The surface that this binder covered ran across two strands of the target, their adjoining loops and the faces of nearby helices. The target was a bacterial alanine racemase N-terminal domain-containing protein, and the binder was a 64-residue minibinder with two strands, a long loop between them and a helix.

The target sequence: MPNITRRFIGHLQTNKVNKCLDLFDTIDSVDSFRLAEKINNRSSFLNKKTSILLEINTSGDESKKGFPPNLDDDFYSIFGLDSLKVDGLMTMGPLSQKEDETRSAFALLRKIKTKINDQLPGEPIKELSMGMSGDFQIGIEEGSTMIRLGTAIFGKRNY

The starting binder: MKVKVLLNLSLKSPKNYIPEEDEPKLFGVIELEGPPEEIIKETKKIYKEFKKEYKEKKEELLSQ

Co-folded model of the target and the binder:
Amino acid sequence: MPNITRRFIGHLQTNKVNKCLDLFDTIDSVDSFRLAEKINNRSSFLNKKTSILLEINTSGDESKKGFPPNLDDDFYSIFGLDSLKVDGLMTMGPLSQKEDETRSAFALLRKIKTKINDQLPGEPIKELSMGMSGDFQIGIEEGSTMIRLGTAIFGKRNY
Amino acid sequence: MKVKVLLNLSLKSPKNYIPEEDEPKLFGVIELEGPPEEIIKETKKIYKEFKKEYKEKKEELLSQ
Repeated sequence: MPNITRRFIGHLQTNKVNKCLDLFDTIDSVDSFRLAEKINNRSSFLNKKTSILLEINTSGDESKKGFPPNLDDDFYSIFGLDSLKVDGLMTMGPLSQKEDETRSAFALLRKIKTKINDQLPGEPIKELSMGMSGDFQIGIEEGSTMIRLGTAIFGKRNY
Repeated sequence: MKVKVLLNLSLKSPKNYIPEEDEPKLFGVIELEGPPEEIIKETKKIYKEFKKEYKEKKEELLSQ
């Protein structure tokens, strides 16, 4: 594994997929079948597999980023796309930042991993990306495999 | 258990800050293995040192 990775985290508009694949090693915020399909088709054109994480909304926030936790046929159809490498799942902590709500959201992501791996051959989901600067302890306690430490000190945009 | 600690190495001056969805995030990766309490302990140490270095770099950029 290289010492440095380029990870796209945030809303990815489908019309920016081609540029995103030029700039990033992995897309950690895939939140719809349509987006996954666009990434797959571009990756196929480039004769490569693109690593992704599937973002699940486990906190119930009205922002509606991420797949709903009640996974449907469209979600599972992503695993039939041959030019993607689905490494795992990702979630953000709840806007409330309350410890019990954060713990429940992360535990739910872990349970969703187990459900997917029970339903699909080969246990395809290996990573749980959950826990950031304010809640990584809860993330580790709930079974996170990836925590994201970063820009809390730098904070807000000046513009 | 194994945990990857992703350290966001992307530094931008305040004048050039751009929304994350259009900018690469460069992550350094530190892999930890052990019981959860030891991973939490090591992560706290890593984060404390990372915050110190990040704060010093940000102040350097703002002073230019």

Every structure and outcome here was predicted by a model, and none was verified by measurement.

At the start, the binder's first strand paired with the target's backbone at Thr145, Ile147 and Leu149, and its second at Asn3 and Thr5. Its helix lay over target Phe136, Ile140 and Ile153. Each candidate carried substitutions in the best binder so far, the incumbent, and was compared with it.

The first candidate changed Ile39 to Val and Thr43 to Phe, and was expected to reduce affinity. These helix positions had rested on target Ile140 and Phe136, respectively, but the variant could not be placed reliably. Valine may have left a gap, or phenylalanine may have crowded the surface. The start remained the incumbent.

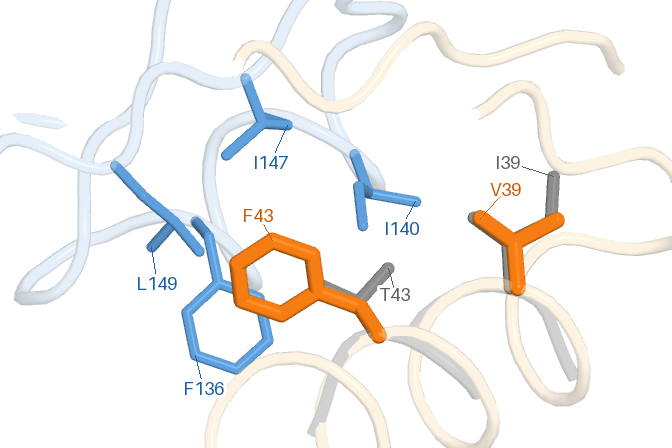
Ile39 to Val and Thr43 to Phe near target Phe136 and Ile140, with old side chains gray, new ones orange and target residues blue. In every panel, a dashed line is a polar contact in that particular model; the description keeps to bonds found in a majority of the models.

With Glu21 to Gln, Lys25 to Arg and Lys58 to Ser, predicted affinity hardly moved. In the loop, Arg25 kept the backbone hydrogen bond to target Arg7 and reached target Phe24, but approached the like charge of target Arg157, so gain and cost may have cancelled. Neither Gln21 nor Ser58 held a contact.

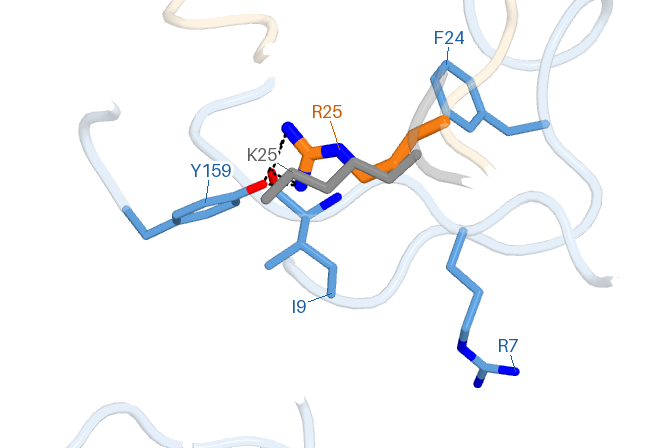
Lys25 to Arg beside target Arg7, Ile9 and Phe24.

Changing Leu9 to Tyr left the modelled interface about as good as before. This loop leucine had leaned on target Ile4, whereas tyrosine only grazed it and target Pro2, suggesting that the original contact contributed little.

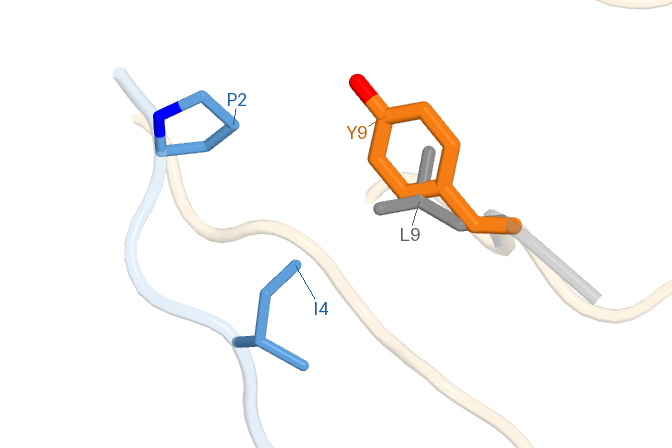
Leu9 to Tyr beside target Pro2 and Ile4.

Lys25 to Pro was expected to enhance affinity, and gave a new incumbent. Proline traded the backbone bond to target Arg7 for packing against target Phe24. Along the binder's loop, Tyr17 also met that ring, Pro24 reached target Leu23, and Glu20 formed a salt bridge with target Lys16. Arginine had touched the same ring without net benefit, so proline's advantage may have come from stiffening the loop.

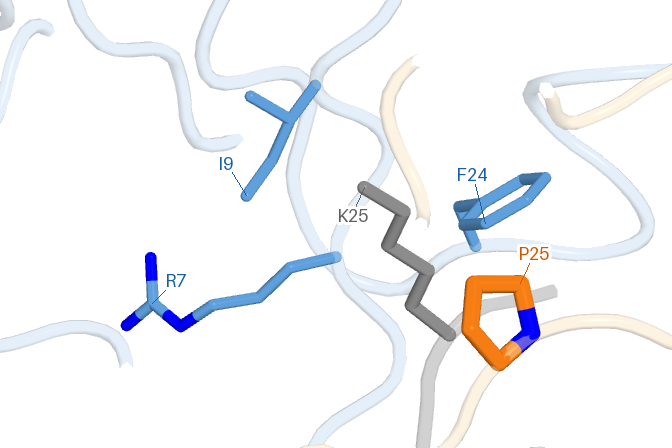
Lys25 to Pro beside target Arg7, Ile9 and Phe24.

When Pro25 to Arg came with Val29 to Thr, the modelled interface deteriorated. Arg25 bonded to the backbone of target Arg7 and touched target Ile9, but the loop lost its contacts from Tyr17 to target Phe24 and from Pro24 to target Leu23, consistent with proline having organized it. Thr29 kept its backbone bond to target Asn3 but lost the packing there, so either substitution could have contributed.

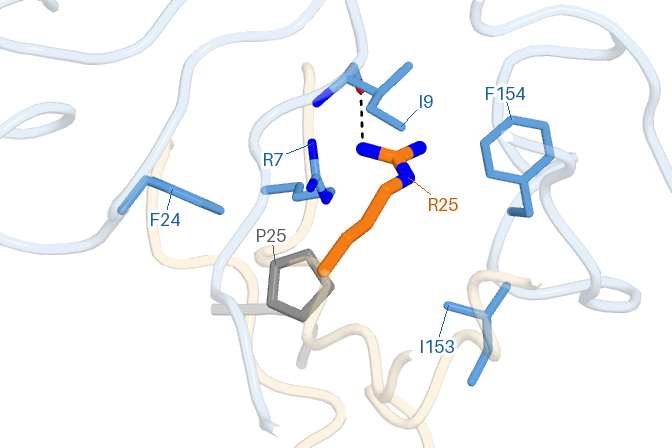
Pro25 to Arg near target Arg7, Ile9 and Phe24.

Tyr17 to Leu with Leu26 to Pro was expected to reduce affinity sharply. Tyr17 had lain against target Phe8 and Phe24, and leucine held neither. In the second strand, Leu26 had covered target Ile4 and Arg6, while proline made only glancing contact. Proline suits strands poorly and may have distorted this one.

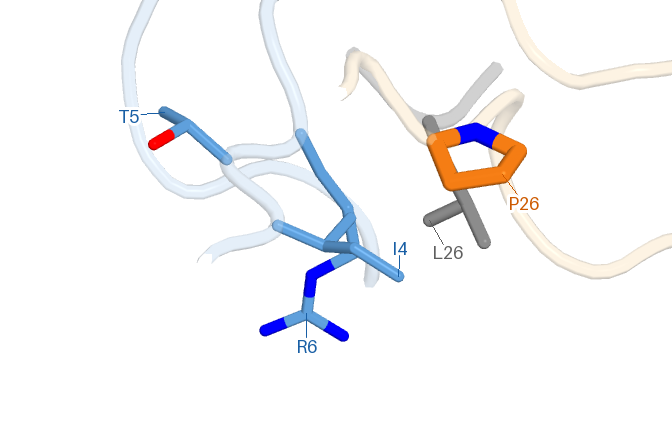
Leu26 to Pro opposite target Ile4, Thr5 and Arg6.

The next candidate combined Lys12 to Arg with Phe27 to Leu, and its modelled interface deteriorated greatly. Position 12 only skimmed the target in either form. Phe27 had bonded to the backbone of target Thr5 and pressed against target Arg7; leucine did neither, and binder Val29 lost its bond to target Asn3. The aromatic ring may have helped seat the whole second strand.

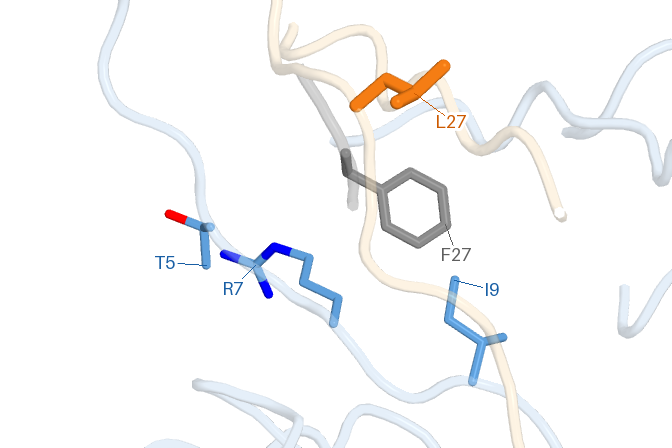
Phe27 to Leu opposite target Thr5, Arg7 and Ile9.

With Lys15 to Glu and Leu26 to Glu, the modelled interface improved, and both were carried forward. Lys15 had scarcely reached the target from the loop, whereas glutamate settled against target Ile9 and Met92 and formed a salt bridge with target Arg148. Glu26 preserved the packing against target Ile4 and Arg6. Negative charge plausibly suited this arginine-rich region, though neither substitution was tested alone.

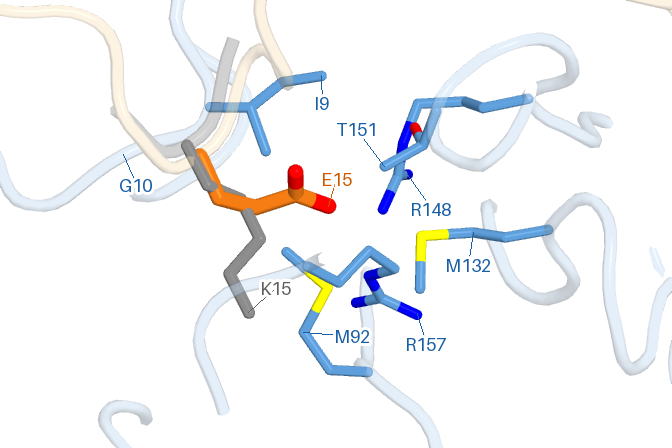
Lys15 to Glu among target Ile9, Met92 and Arg148.

Glu26 to Asp, Ile40 to Gln and Lys55 to His were together expected to reduce affinity greatly. No dependable pose emerged. In the helix, Ile40 had covered target Gln137, Ile140 and Glu141, while Lys55 had no lasting partner. Making position 40 polar could have weakened that packing, as could shortening the side chain that lay on target Ile4 and Arg6.

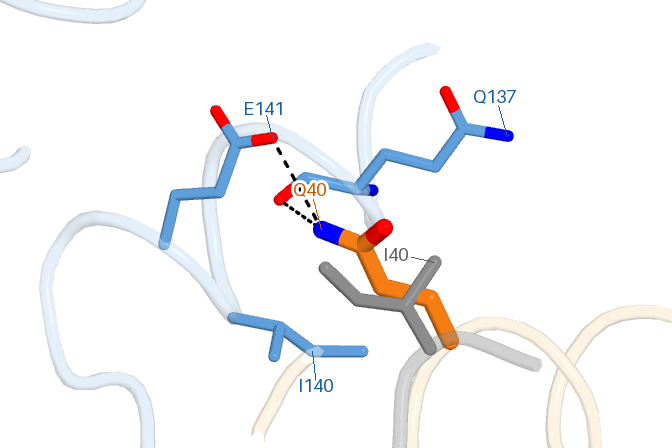
Ile40 to Gln near target Gln137, Ile140 and Glu141.

After Leu6 to Pro, Glu15 to Leu and Tyr54 to Phe, the modelled interface deteriorated severely, leaving the binder's placement uncertain. Leu6 had made backbone bonds with target Ile147 and Leu149, a pairing probably disrupted by proline, which lacks an amide hydrogen. The candidate also removed the charge facing target Arg148 and the hydroxyl of a ring resting on target Ile153 and Phe154, so the cause was not isolated.

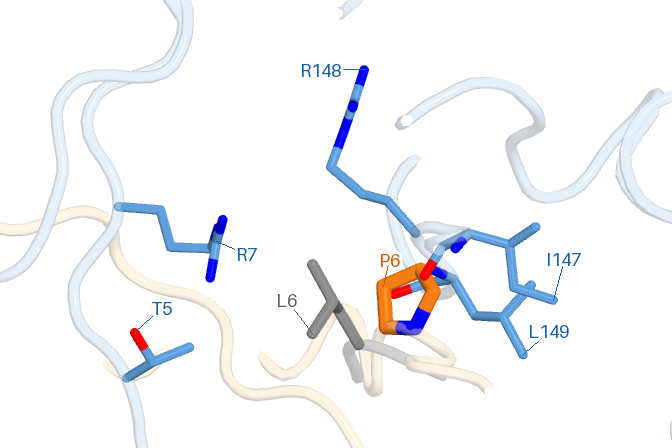
Leu6 to Pro, laid onto the incumbent's pose, beside target Ile147, Arg148 and Leu149.

A candidate bearing Lys4 to Leu, Tyr17 to Val and Ile40 to Lys was expected to reduce affinity steeply. It had no trustworthy pose, but all three positions had been engaged: Lys4 in a salt bridge with target Glu127, Tyr17 against target Phe8 and Phe24, and Ile40 against target Ile140. Losing the charge, the ring or the hydrophobic packing could each have mattered.

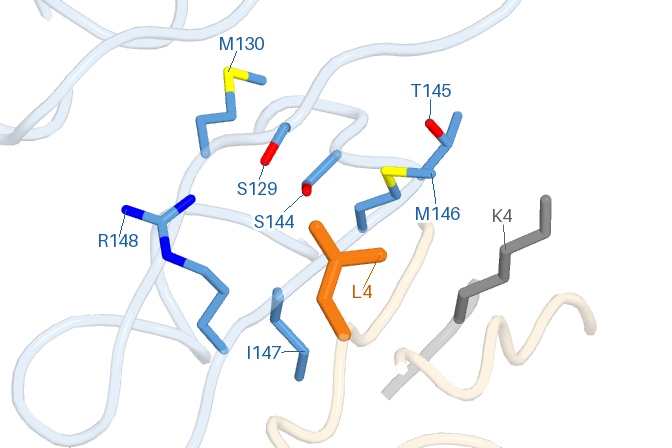
Lys4 to Leu, laid onto the incumbent's pose, beside target Thr145, Met146 and Ile147.

Val29 to His, on its own, made the modelled interface deteriorate markedly. Histidine kept the bond and packing with target Asn3 but lost target Thr5, and binder Glu15 came away from target Ile9, Met92 and Arg148. A compact, hydrophobic side chain probably seated this strand better, which also fitted the earlier threonine candidate.

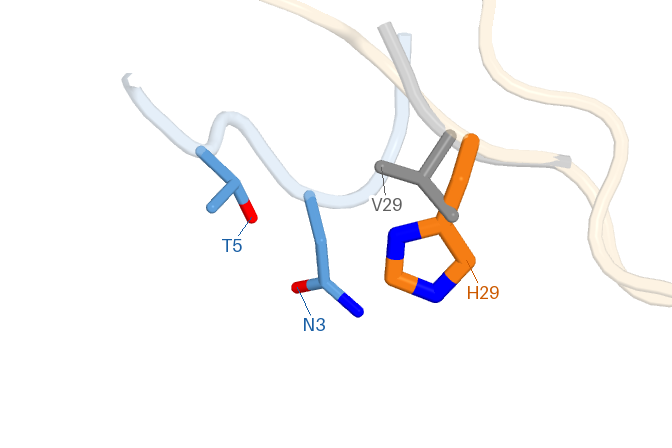
Val29 to His opposite target Asn3 and Thr5.

Val5 to Met with Asn16 to Glu left expected affinity essentially unchanged. In the first strand, methionine covered target Ile147 and Leu149 as valine had, and loop position 16 stayed free. Binder Glu15 lost its salt bridge to target Arg148 at no evident cost.

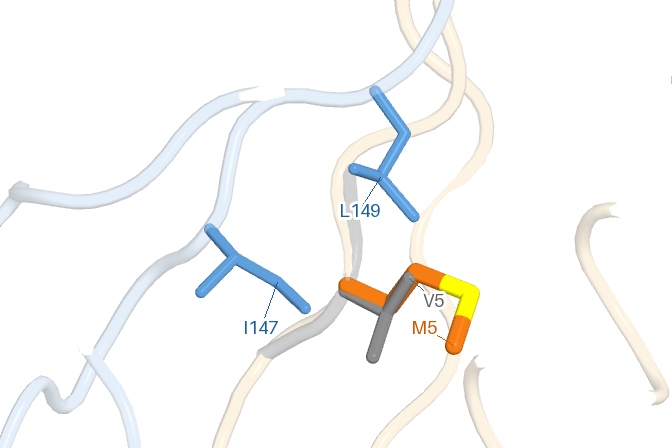
Val5 to Met beside target Ile147 and Leu149.

Pairing Lys2 to Ala with Asn16 to Arg was expected to reduce affinity. Position 2 merely brushed target Ser144 and Thr145 before and after, and position 16 held no contact. Neighbouring Glu15 lost its interactions with target Ile9 and Arg148, so arginine may have unsettled the loop, but the substituted residues' own contacts gave no explanation.

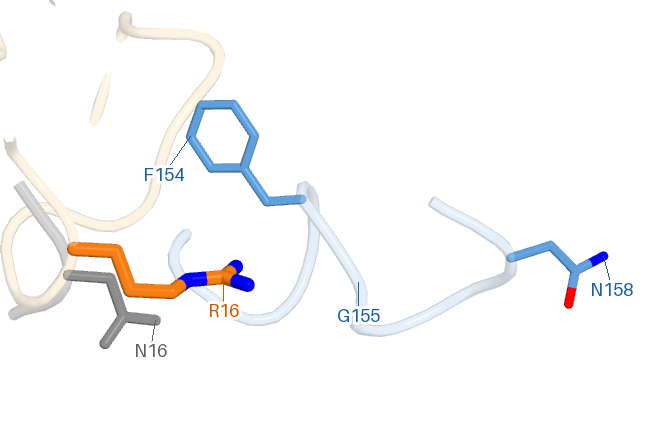
Asn16 to Arg, with target Phe154, Gly155 and Asn158.

Lys55 to Glu made no appreciable difference to the modelled interface. Neither side chain engaged the target from this helix position, which probably explained why reversing the charge was tolerated.

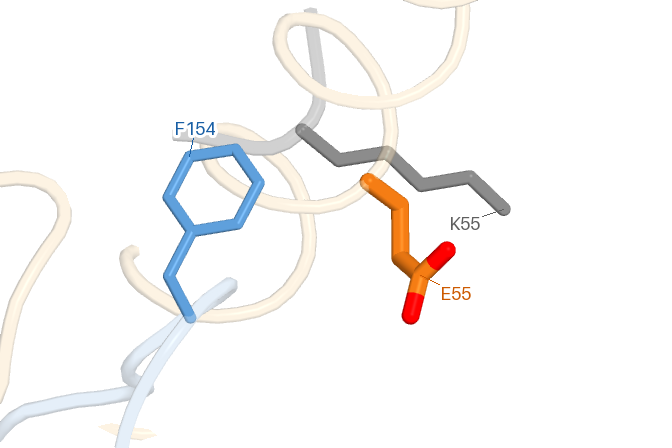
Lys55 to Glu, with target Phe154.

For Phe50 to His, predicted affinity stayed about level. Phenylalanine had reached from the helix to target Ile153, while histidine only skimmed target Leu149 and Gly150. Binder Lys44 also lost a hydrogen bond to target Gln137, yet neither loss seemed important.

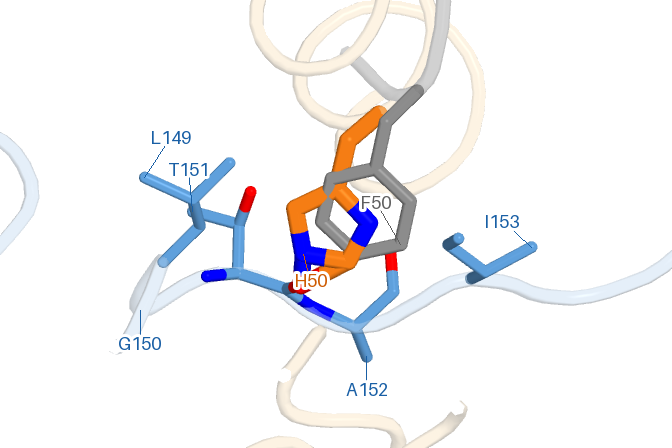
Phe50 to His near target Leu149, Gly150 and Ile153.

Leu11 to Gly, Gly28 to Arg and Tyr54 to Met were jointly expected to enhance affinity, and this candidate became the incumbent. Where Leu11 had lacked a partner, glycine made a backbone bond to target Ile153, perhaps by letting the loop turn more freely. Arg28 gave the second strand a side chain to lay over target Pro2 and Ile4. Met54 kept target Ile153 and exchanged target Phe154 for Thr151, while binder Tyr47 gained a hydrogen bond to the backbone of target Gly150. Any of the three substitutions could have supplied the gain.

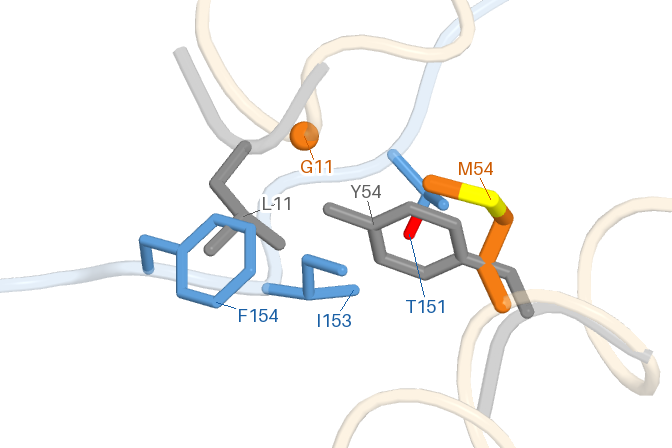
Leu11 to Gly and Tyr54 to Met around target Thr151, Ile153 and Phe154.

Under Lys12 to Ile, Glu21 to Val and Glu56 to Lys, the modelled interface held steady. Target Arg157 lost both a like-charged neighbour in binder Lys12 and a salt bridge with binder Glu21, changes that may have offset each other. Position 56 stayed out of contact.

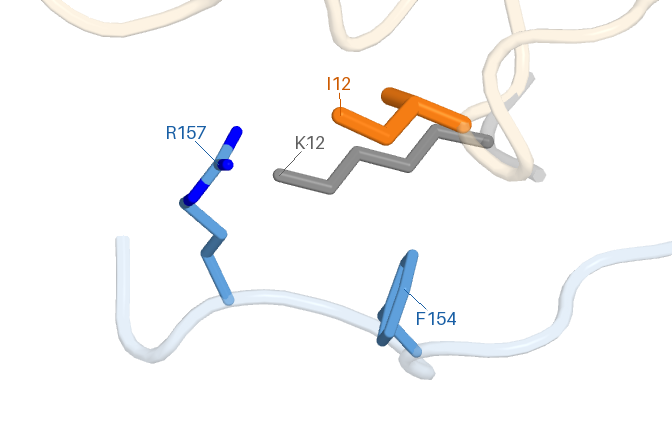
Lys12 to Ile near target Phe154 and Arg157.

Met1 to Phe with Ile18 to Val was expected to leave affinity much the same. Phenylalanine gave up methionine's contacts with target Ile140 and Gly143, and loop position 18 remained unengaged. The bond from binder Gly11 to target Ile153 also disappeared, suggesting that it was not essential.

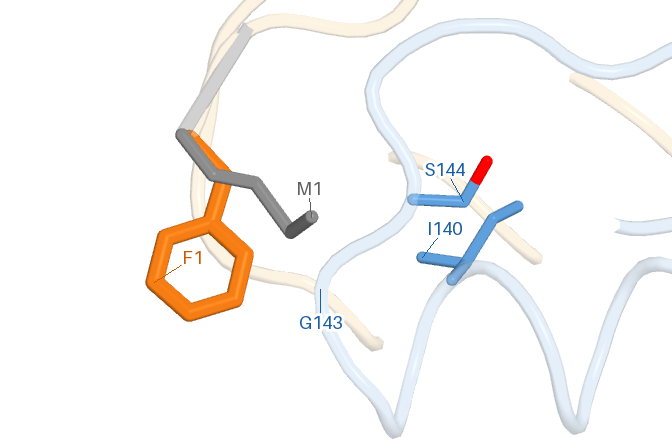
Met1 to Phe near target Ile140, Gly143 and Ser144.

The best design overall therefore carried Leu11 to Gly, Lys15 to Glu, Lys25 to Pro, Leu26 to Glu, Gly28 to Arg and Tyr54 to Met. Its interface was modelled with confidence, and its predicted affinity was far above that of the start.

Its sequence: MKVKVLLNLSGKSPENYIPEEDEPPEFRVIELEGPPEEIIKETKKIYKEFKKEMKEKKEELLSQ

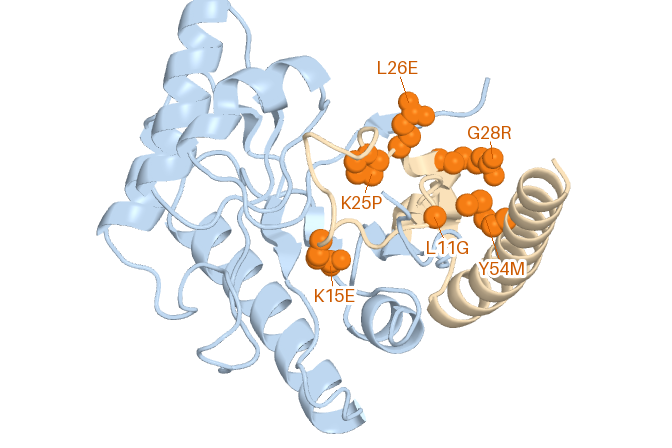
The whole final complex, with the target pale blue, the binder pale orange and side chains that differ from the start as orange spheres.

The predictions favored a binder that paired with the target's backbone along both strands. Lys4, Leu6 and Asn8 held the stretch from target Thr145 to Leu149, with the lysine's charge meeting target Glu127. Aromatic Phe27 and compact, hydrophobic Val29 held target Thr5 and Asn3, while long side chains at binder positions 26 and 28 covered target Ile4. In the loop, the preferred combination was rigid Pro25 and aromatic Tyr17 around target Phe24, flexible Gly11, and acidic Glu15 near target Met92, although its salt bridge appeared dispensable. The helix offered hydrophobic Ile39 and Ile40 to target Ile140, small Thr43 to target Phe136, hydrogen-bonding Tyr47 to target Ser133, and Met54 to target Ile153.

The clearest thing to avoid was histidine at binder position 29. On the less direct evidence of combined substitutions, the predictions also disfavored proline within either strand, loss of the rings at 17 and 27, polar residues at 40 and bulk at 43. Binder positions 1, 5, 9, 50 and 55 tolerated the replacements tried.